# Side-chain changes in a minibinder against a cystatin domain

The site on this tetrapod cystatin domain-containing protein posed a mixed chemical problem. Its glycine-containing loops offered backbone and small nonpolar side chains, while polar and charged groups lay close by. A binder had to cover the former without burying the latter unpaired.

Target sequence: MMTCGGLGGSQTADSEVQGICDQMKGEFLKQSGVNASVFKAIEYKTQVVAGTNYFIKVHLGGDKYAHIRVYQSLPHAGSKLRLDRFQVDKTKDDKVDHF

Starting 90-residue minibinder: MSEEEIIEIVEDYFNENEDFSDDPKLLIRLVLKIIKKVIKKSGGDKSNLIFLRNLLLEALDNIEKNLPKEQKKKIKKEIKFLKKFLKNLA

Computed backbone of the complex, before any changes:
């Protein structure tokens, strides 16, 4: 059974989280193979580890949504972003959570 | 010892112990284990210890900033203790 310690509550996406999504868009589209007319962050949760895991709900256009998991390292480690996992075929009603 | 090696040790220990936010004593043990490992691998090199100190202080600030309020309450004393301890390291 997996523990999800350090997982925060749902938050509405802001410009900072949209910036994270913008940096991950290319890699996400390449790996997932989905078509997207937009790439708009809707909501997210964070999980504190050494850096931070972001679990972000992204609108892809029309009825299409995805959830992405992005790790951001600490400033002393370069504040680097890494796309770790994603879930495609999500819906408007699917709430983002730890995965 | 390189900065990348120190970063990797810190990230690996925290990733392997994700439940530290629910167990205040685990956080203390985790940080002490990291420090012990870096001292052993670096031979006590001063610059490596300064880098480790700064990285761990930054990790604790990140935890304090982003931990949910209920979990933060449970671990606040341990974070304060560890910050004070780390400021005297090196």
């Amino acid at each position: 059974m997996m523990t999800c310690g350090g997982l925060g509550g749902s938050q509405t996406a802001d410009s900072e989280v949209q910036g994270i999504c913008d940096q991950m868009k290319g890699e996400f589209l390449k790996q997932s193979g989905v078509n997207a007319s937009v790439f708009k962050a809707i909501e997210y949760k964070t999980q504190v580890v050494a850096g931070t895991n972001y679990f972000i709900k992204v609108h892809l256009g029309g009825d299409k949504y995805a959830h992405i998991r992005v790790y951001q390292s600490l400033p002393h480690a370069g504040s680097k972003l890494r796309l770790d996992r994603f879930q495609v075929d999500k819906t408007k009603d699917d709430k983002v959570d730890h995965f | 010892m390189s900065e990348e090696e120190i970063i990797e040790i810190v990230e690996d220990y925290f990733n392997e112990n994700e439940d530290f936010s629910d167990d205040p004593k685990l956080l203390i043990r985790l940080v002490l284990k990291i420090i012990k490992k870096v001292i052993k691998k670096s031979g006590g090199d001063k610059s490596n210890l300064i880098f480790l100190r700064n990285l761990l202080l930054e990790a604790l600030d990140n935890i304090e900033k982003n931990l949910p309020k209920e979990q933060k309450k449970k671990i606040k004393k341990e974070i304060k203790f560890l910050k004070k301890f780390l400021k005297n390291l090196a």

Nothing was measured in a laboratory: the structures were predicted, and every effect was judged by computation from the modelled interface. Each round changed the best binder so far, called the parent.

## Round 1: V10->D + D19->E

This pair came out far behind the parent in the prediction. V10, in helix 1, had grazed target A50, and loop residue D19 had no consistent partner. The variant could not be placed reliably on the target. A carboxylate beside a nonpolar alanine may have been costly to desolvate, but the changes were not tested separately.

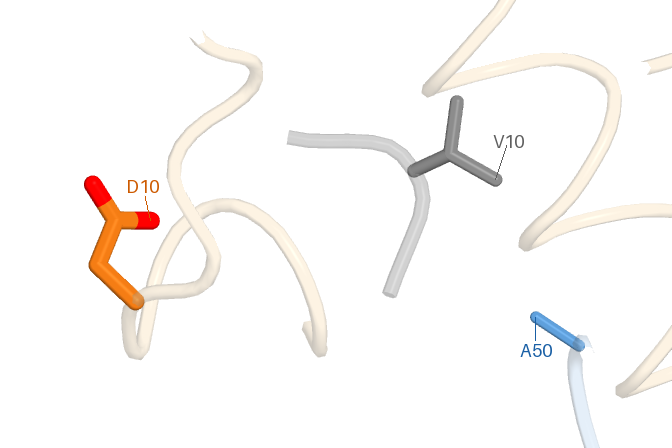
V10->D laid onto the parent's pose near target A50, with the old side chain gray, the new one orange and target residues blue. Here and below, any dashes link polar atoms that lie close in one sampled model; the description keeps to bonds found in a majority of the models.

## Round 2: E11->Q

Predicted affinity decreased. In helix 1, E11 had rested against target Y71 and hydrogen-bonded to it, whereas the glutamine variant had no dependable binding mode. The two side chains are similar in size, so the charge or stronger acceptor character of the carboxylate probably mattered.

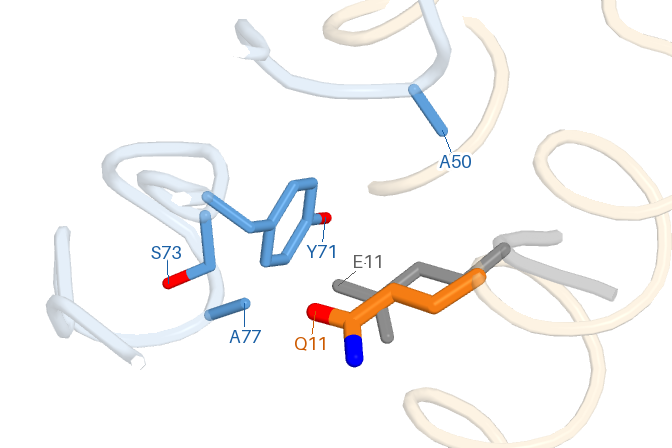
E11->Q with target A50, Y71, S73 and A77.

## Round 3: L55->W

Tryptophan at this helix 3 position underperformed in silico. Leucine had contacted target L74, but the indole lay against target H76 and A77. Binder N54 lost its packing on target H76, and binder E58 and N62 lost hydrogen bonds to target H76 and the A50 backbone, respectively. The bulky ring may have disturbed its neighbors, outweighing new links from binder E18 to target R69 and H98.

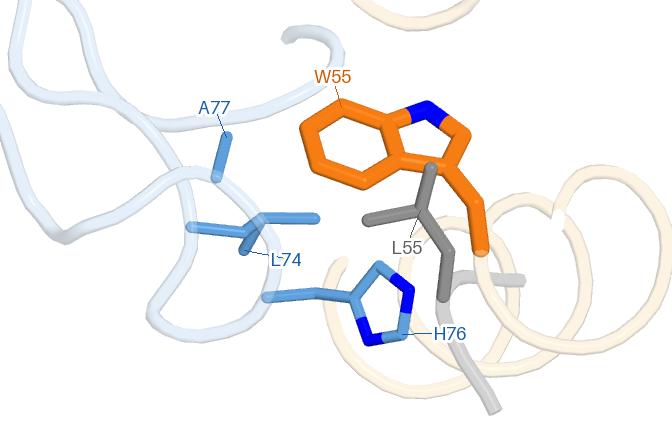
L55->W with target L74, H76 and A77.

## Round 4: L55->S + P68->A

Computed binding went down sharply. In the parent, L55 had covered target L74, and loop residue P68 had lain against target G6 and L7. Both replacements removed nonpolar surface, which may explain why no convincing complex emerged, although neither could be blamed individually.

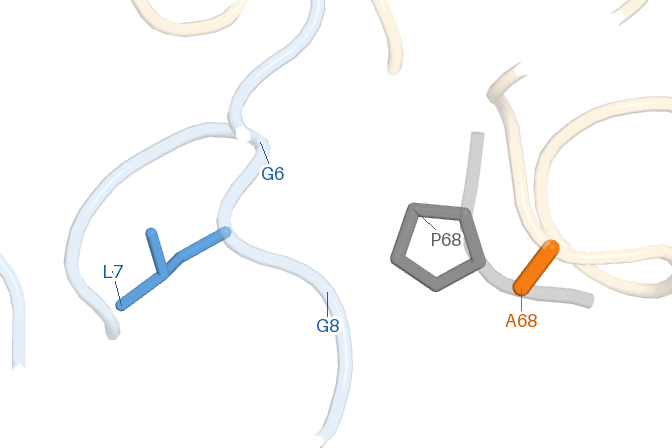
P68->A with target G6, L7 and G8.

## Round 5: Q71->R

Arginine came out ahead in the prediction and was carried forward. Q71, in helix 4, had hydrogen-bonded to the backbone of target G6, whereas R71 only skimmed the target from T3 to L7. Binder E18 gained a salt bridge to target R69 and a hydrogen bond to target H98, while binder N62 lost its bond to target T52. The same E18 links had appeared with L55->W, so the contacts did not clearly explain the gain.

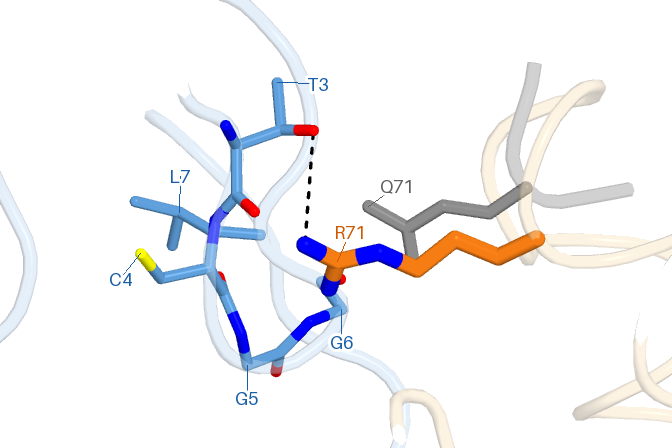
Q71->R with target T3, C4, G5, G6 and L7.

## Round 6: E58->L

This change was predicted to destabilize the complex severely. From helix 3, E58 had fitted against target L74, P75 and H76, hydrogen-bonding to both the backbone and side chain of that histidine. With leucine, the binder's placement was uncertain, plausibly because a hydrocarbon side chain cannot supply those bonds.

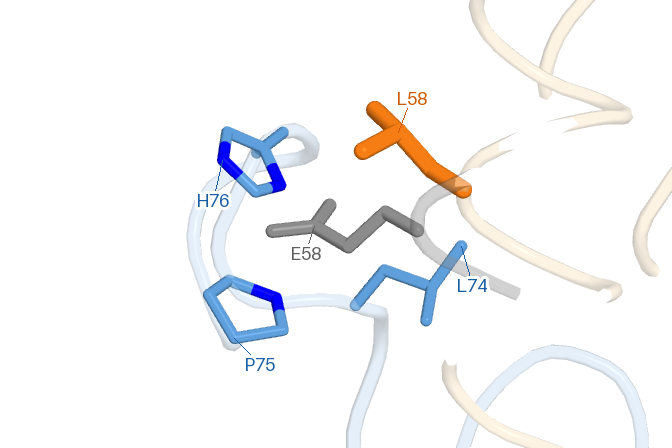
E58->L with target L74, P75 and H76.

## Round 7: E18->T

Predicted affinity was essentially unchanged, and the parent was kept. In its loop, threonine exchanged the glutamate's links to target Q47, H98 and R69 for hydrogen bonds to the backbone and side chain of target T3. Binder F51 also gained contact with target H76, and binder N62 a bond to target T52. Gains and losses may have balanced.

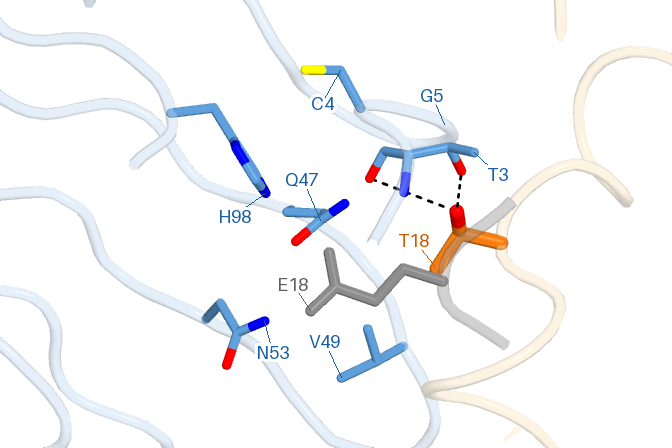
E18->T with target residues including T3, Q47 and H98.

## Round 8: A59->Y

The variant underperformed by a wide margin in silico. A59, in helix 3, had sat against target A50, and tyrosine reached target V49 and L74 as well. Binder N15 gained contacts with target V49 and A50, but binder F14 lost target V49, and binder N62 lost its bond to the target A50 backbone. The ring was probably too large for this closely fitted spot.

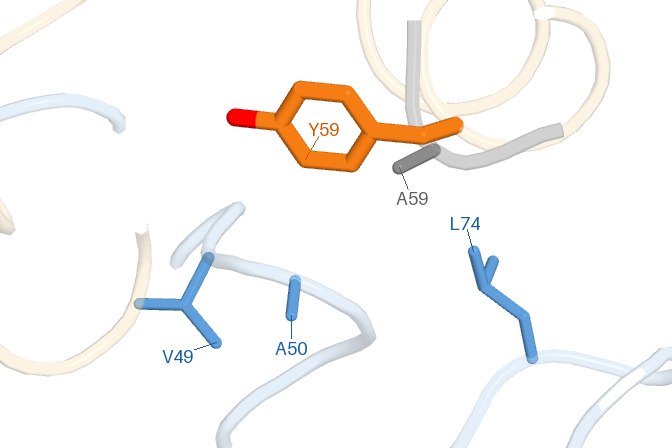
A59->Y with target V49, A50 and L74.

## Round 9: I63->D + N66->Y

Predicted affinity decreased steeply with these helix 3 changes. I63 had packed against target V48, which N66 touched only lightly, and the variant found no reliable orientation. Placing a charge against valine was a likely cause, though crowding by the tyrosine could not be excluded.

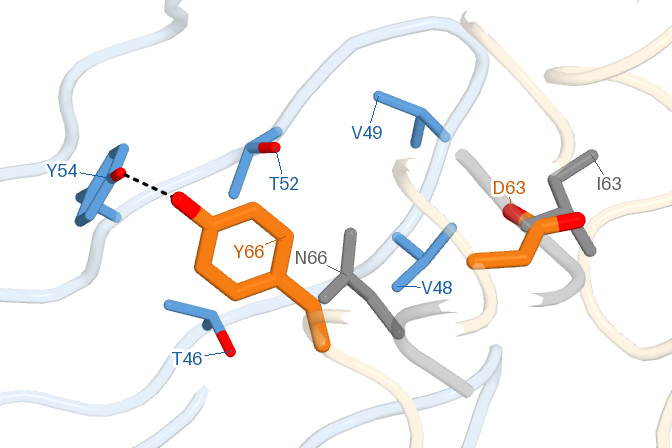
I63->D + N66->Y with target T46, V48, V49, T52 and Y54.

## Round 10: N15->Q + N62->H

Computed binding went up greatly, and both changes entered the parent. In helix 1, N15 had only brushed target V49 and R82, whereas the longer glutamine packed against target V49 and hydrogen-bonded to target N53 and R69.

In helix 3, N62 had bonded to the backbone of target A50 and G51 and contacted target L74. Histidine gave up the A50 bond, kept the others, and added packing on target G51 and a hydrogen bond to target T52. Binder N54 lost contact with target H76. Longer reach and a flat polar ring may both have helped, but their shares were not separated.

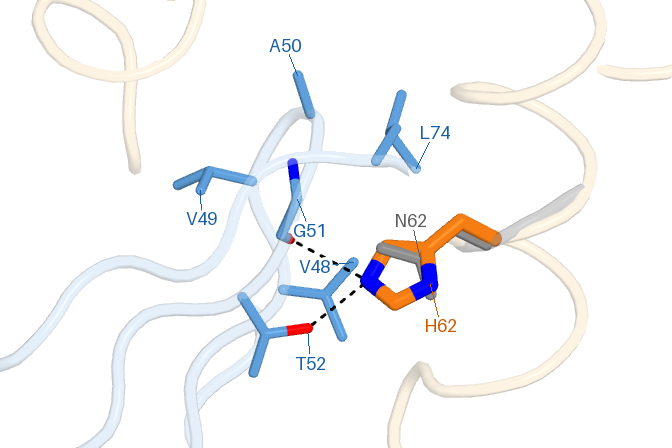
N62->H with target V48, V49, A50, G51, T52 and L74.

## Round 11: D22->N

The amide came out level in the prediction and was not retained. Loop residue D22 had made glancing contact with target G5, and asparagine did likewise with target T3 and G5. A salt bridge from binder E4 to target K80 disappeared without evident cost. Charge at this peripheral loop position seemed unimportant.

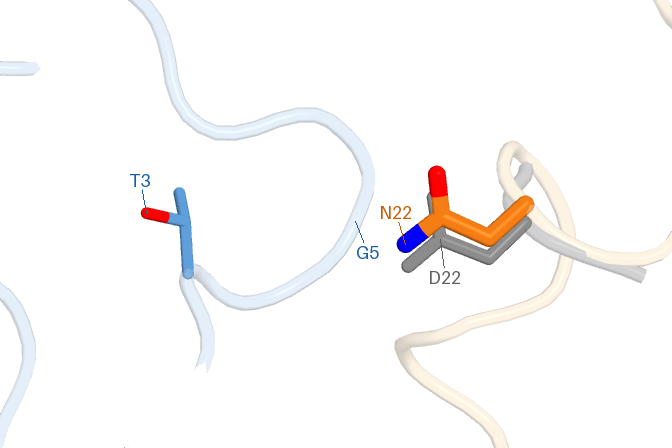
D22->N with target T3 and G5.

## Round 12: E18->D

Aspartate outperformed the parent in silico and was adopted. It preserved the hydrogen bonds to target Q47 and H98 and added packing against Q47, but gave up the salt bridge to target R69. Contacts from binder E4 to target K80 and from binder Q15 to target V49 were also lost. The shorter acid may have fitted more snugly, and, as with threonine, the R69 bridge appeared dispensable.

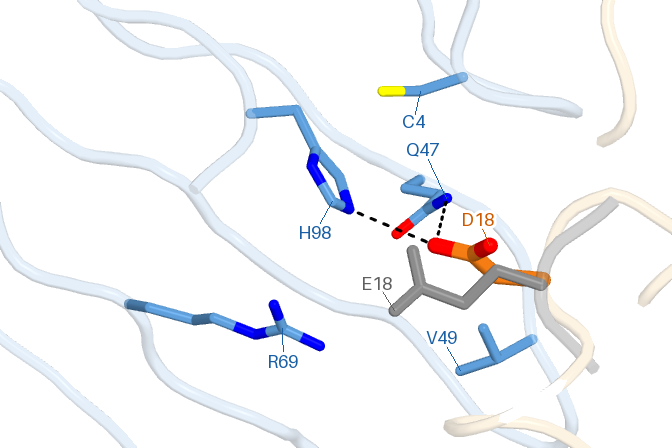
E18->D with target C4, Q47, V49, R69 and H98.

## Round 13: K46->R

Computed binding held steady, so the parent stayed. Neither residue at this helix 3 position engaged the target consistently, and the positive charge was conserved.

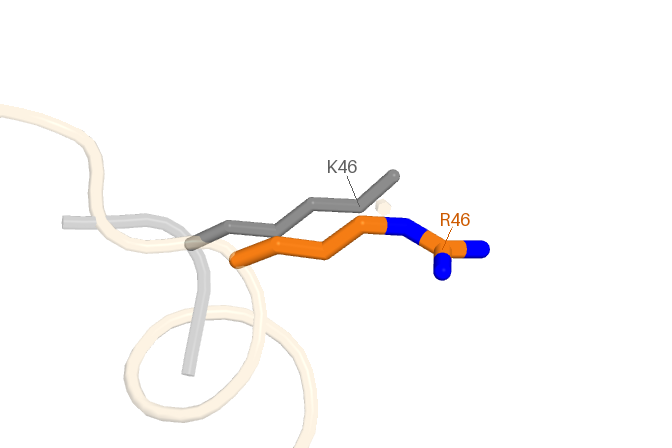
K46->R, with no target residue near enough to draw.

## Round 14: E58->H

Histidine roughly matched the parent in the prediction and was not carried forward. It still packed against and hydrogen-bonded to target H76, but lacked the glutamate's backbone bond and its contacts with target L74 and P75. Binder S21 also lost its bond to the target G6 backbone. Set beside the leucine result, this suggested that hydrogen bonding mattered more here than negative charge.

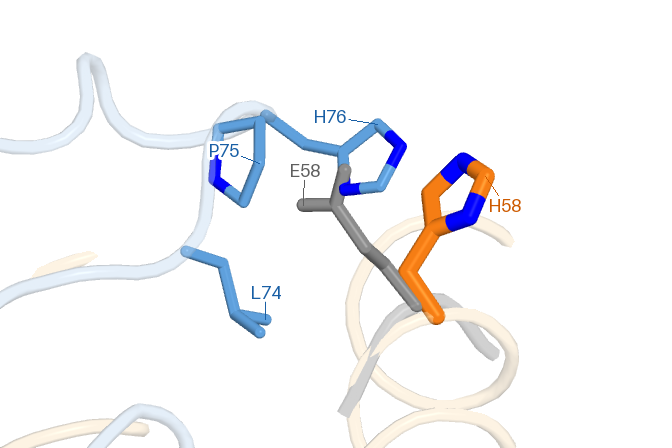
E58->H with target L74, P75 and H76.

## Round 15: K33->N

No appreciable shift in predicted affinity followed, and lysine was kept. This helix 2 position had no persistent target contact before or after the change.

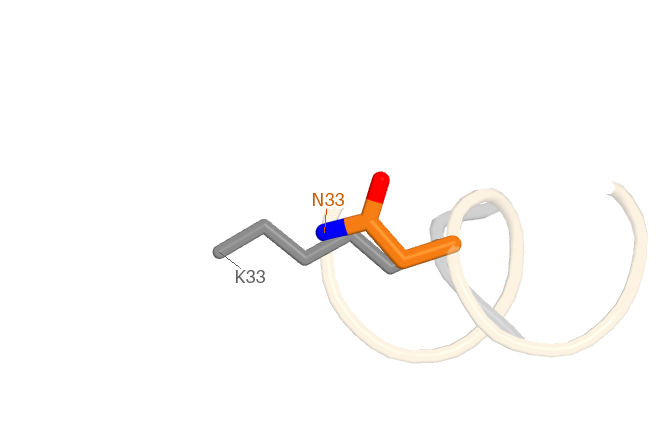
K33->N, with no target residue within drawing range.

## Round 16: L57->A

The variant performed about equally in silico, leaving the parent in place. Although it adjoined binder E58 in helix 3, neither leucine nor alanine made lasting contact with the target.

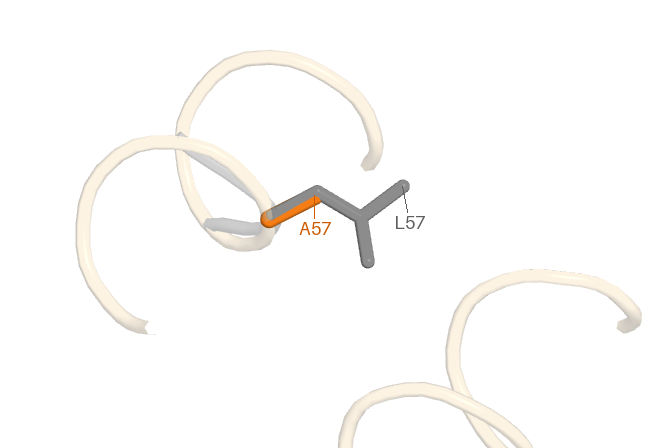
L57->A, with no target residue close enough to show.

## The design with N15->Q + E18->D + N62->H + Q71->R

The best design was the parent established in round 12. It came out far ahead of the start in the prediction, and its interface was modelled with confidence.

Final sequence: MSEEEIIEIVEDYFQENDDFSDDPKLLIRLVLKIIKKVIKKSGGDKSNLIFLRNLLLEALDHIEKNLPKERKKKIKKEIKFLKKFLKNLA

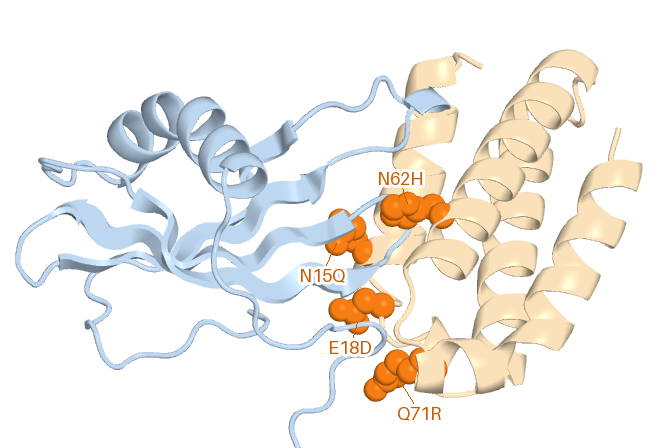
The final complex, with the target pale blue, the binder pale orange and side chains that differ from the start as orange spheres.

## What this target wanted from a binder

The predictions favored a close nonpolar fit over target V48, V49 and A50, supplied by binder F14, F20, I63 and a small A59. Binder I7 and P68 added packing on target A77 and G6, respectively.

Around this patch they favored polar groups of suitable reach. These were a carboxylate at binder 11 for target Y71 and R82, a short acid at 18 for target Q47 and H98, and glutamate or histidine at 58 for target H76. Binder Q15, bonding to target N53 and R69, was favored jointly with binder H62, bonding to target G51 and T52. Arginine was preferred at binder 71 without a clear contact to explain it.

The predictions argued against bulky aromatics at binder 55 or 59, an amide at 11 and a purely nonpolar residue at 58. Paired changes also cautioned, less conclusively, against acids facing the nonpolar patch and against trimming binder L55 and P68. The single changes away from the interface made little computed difference.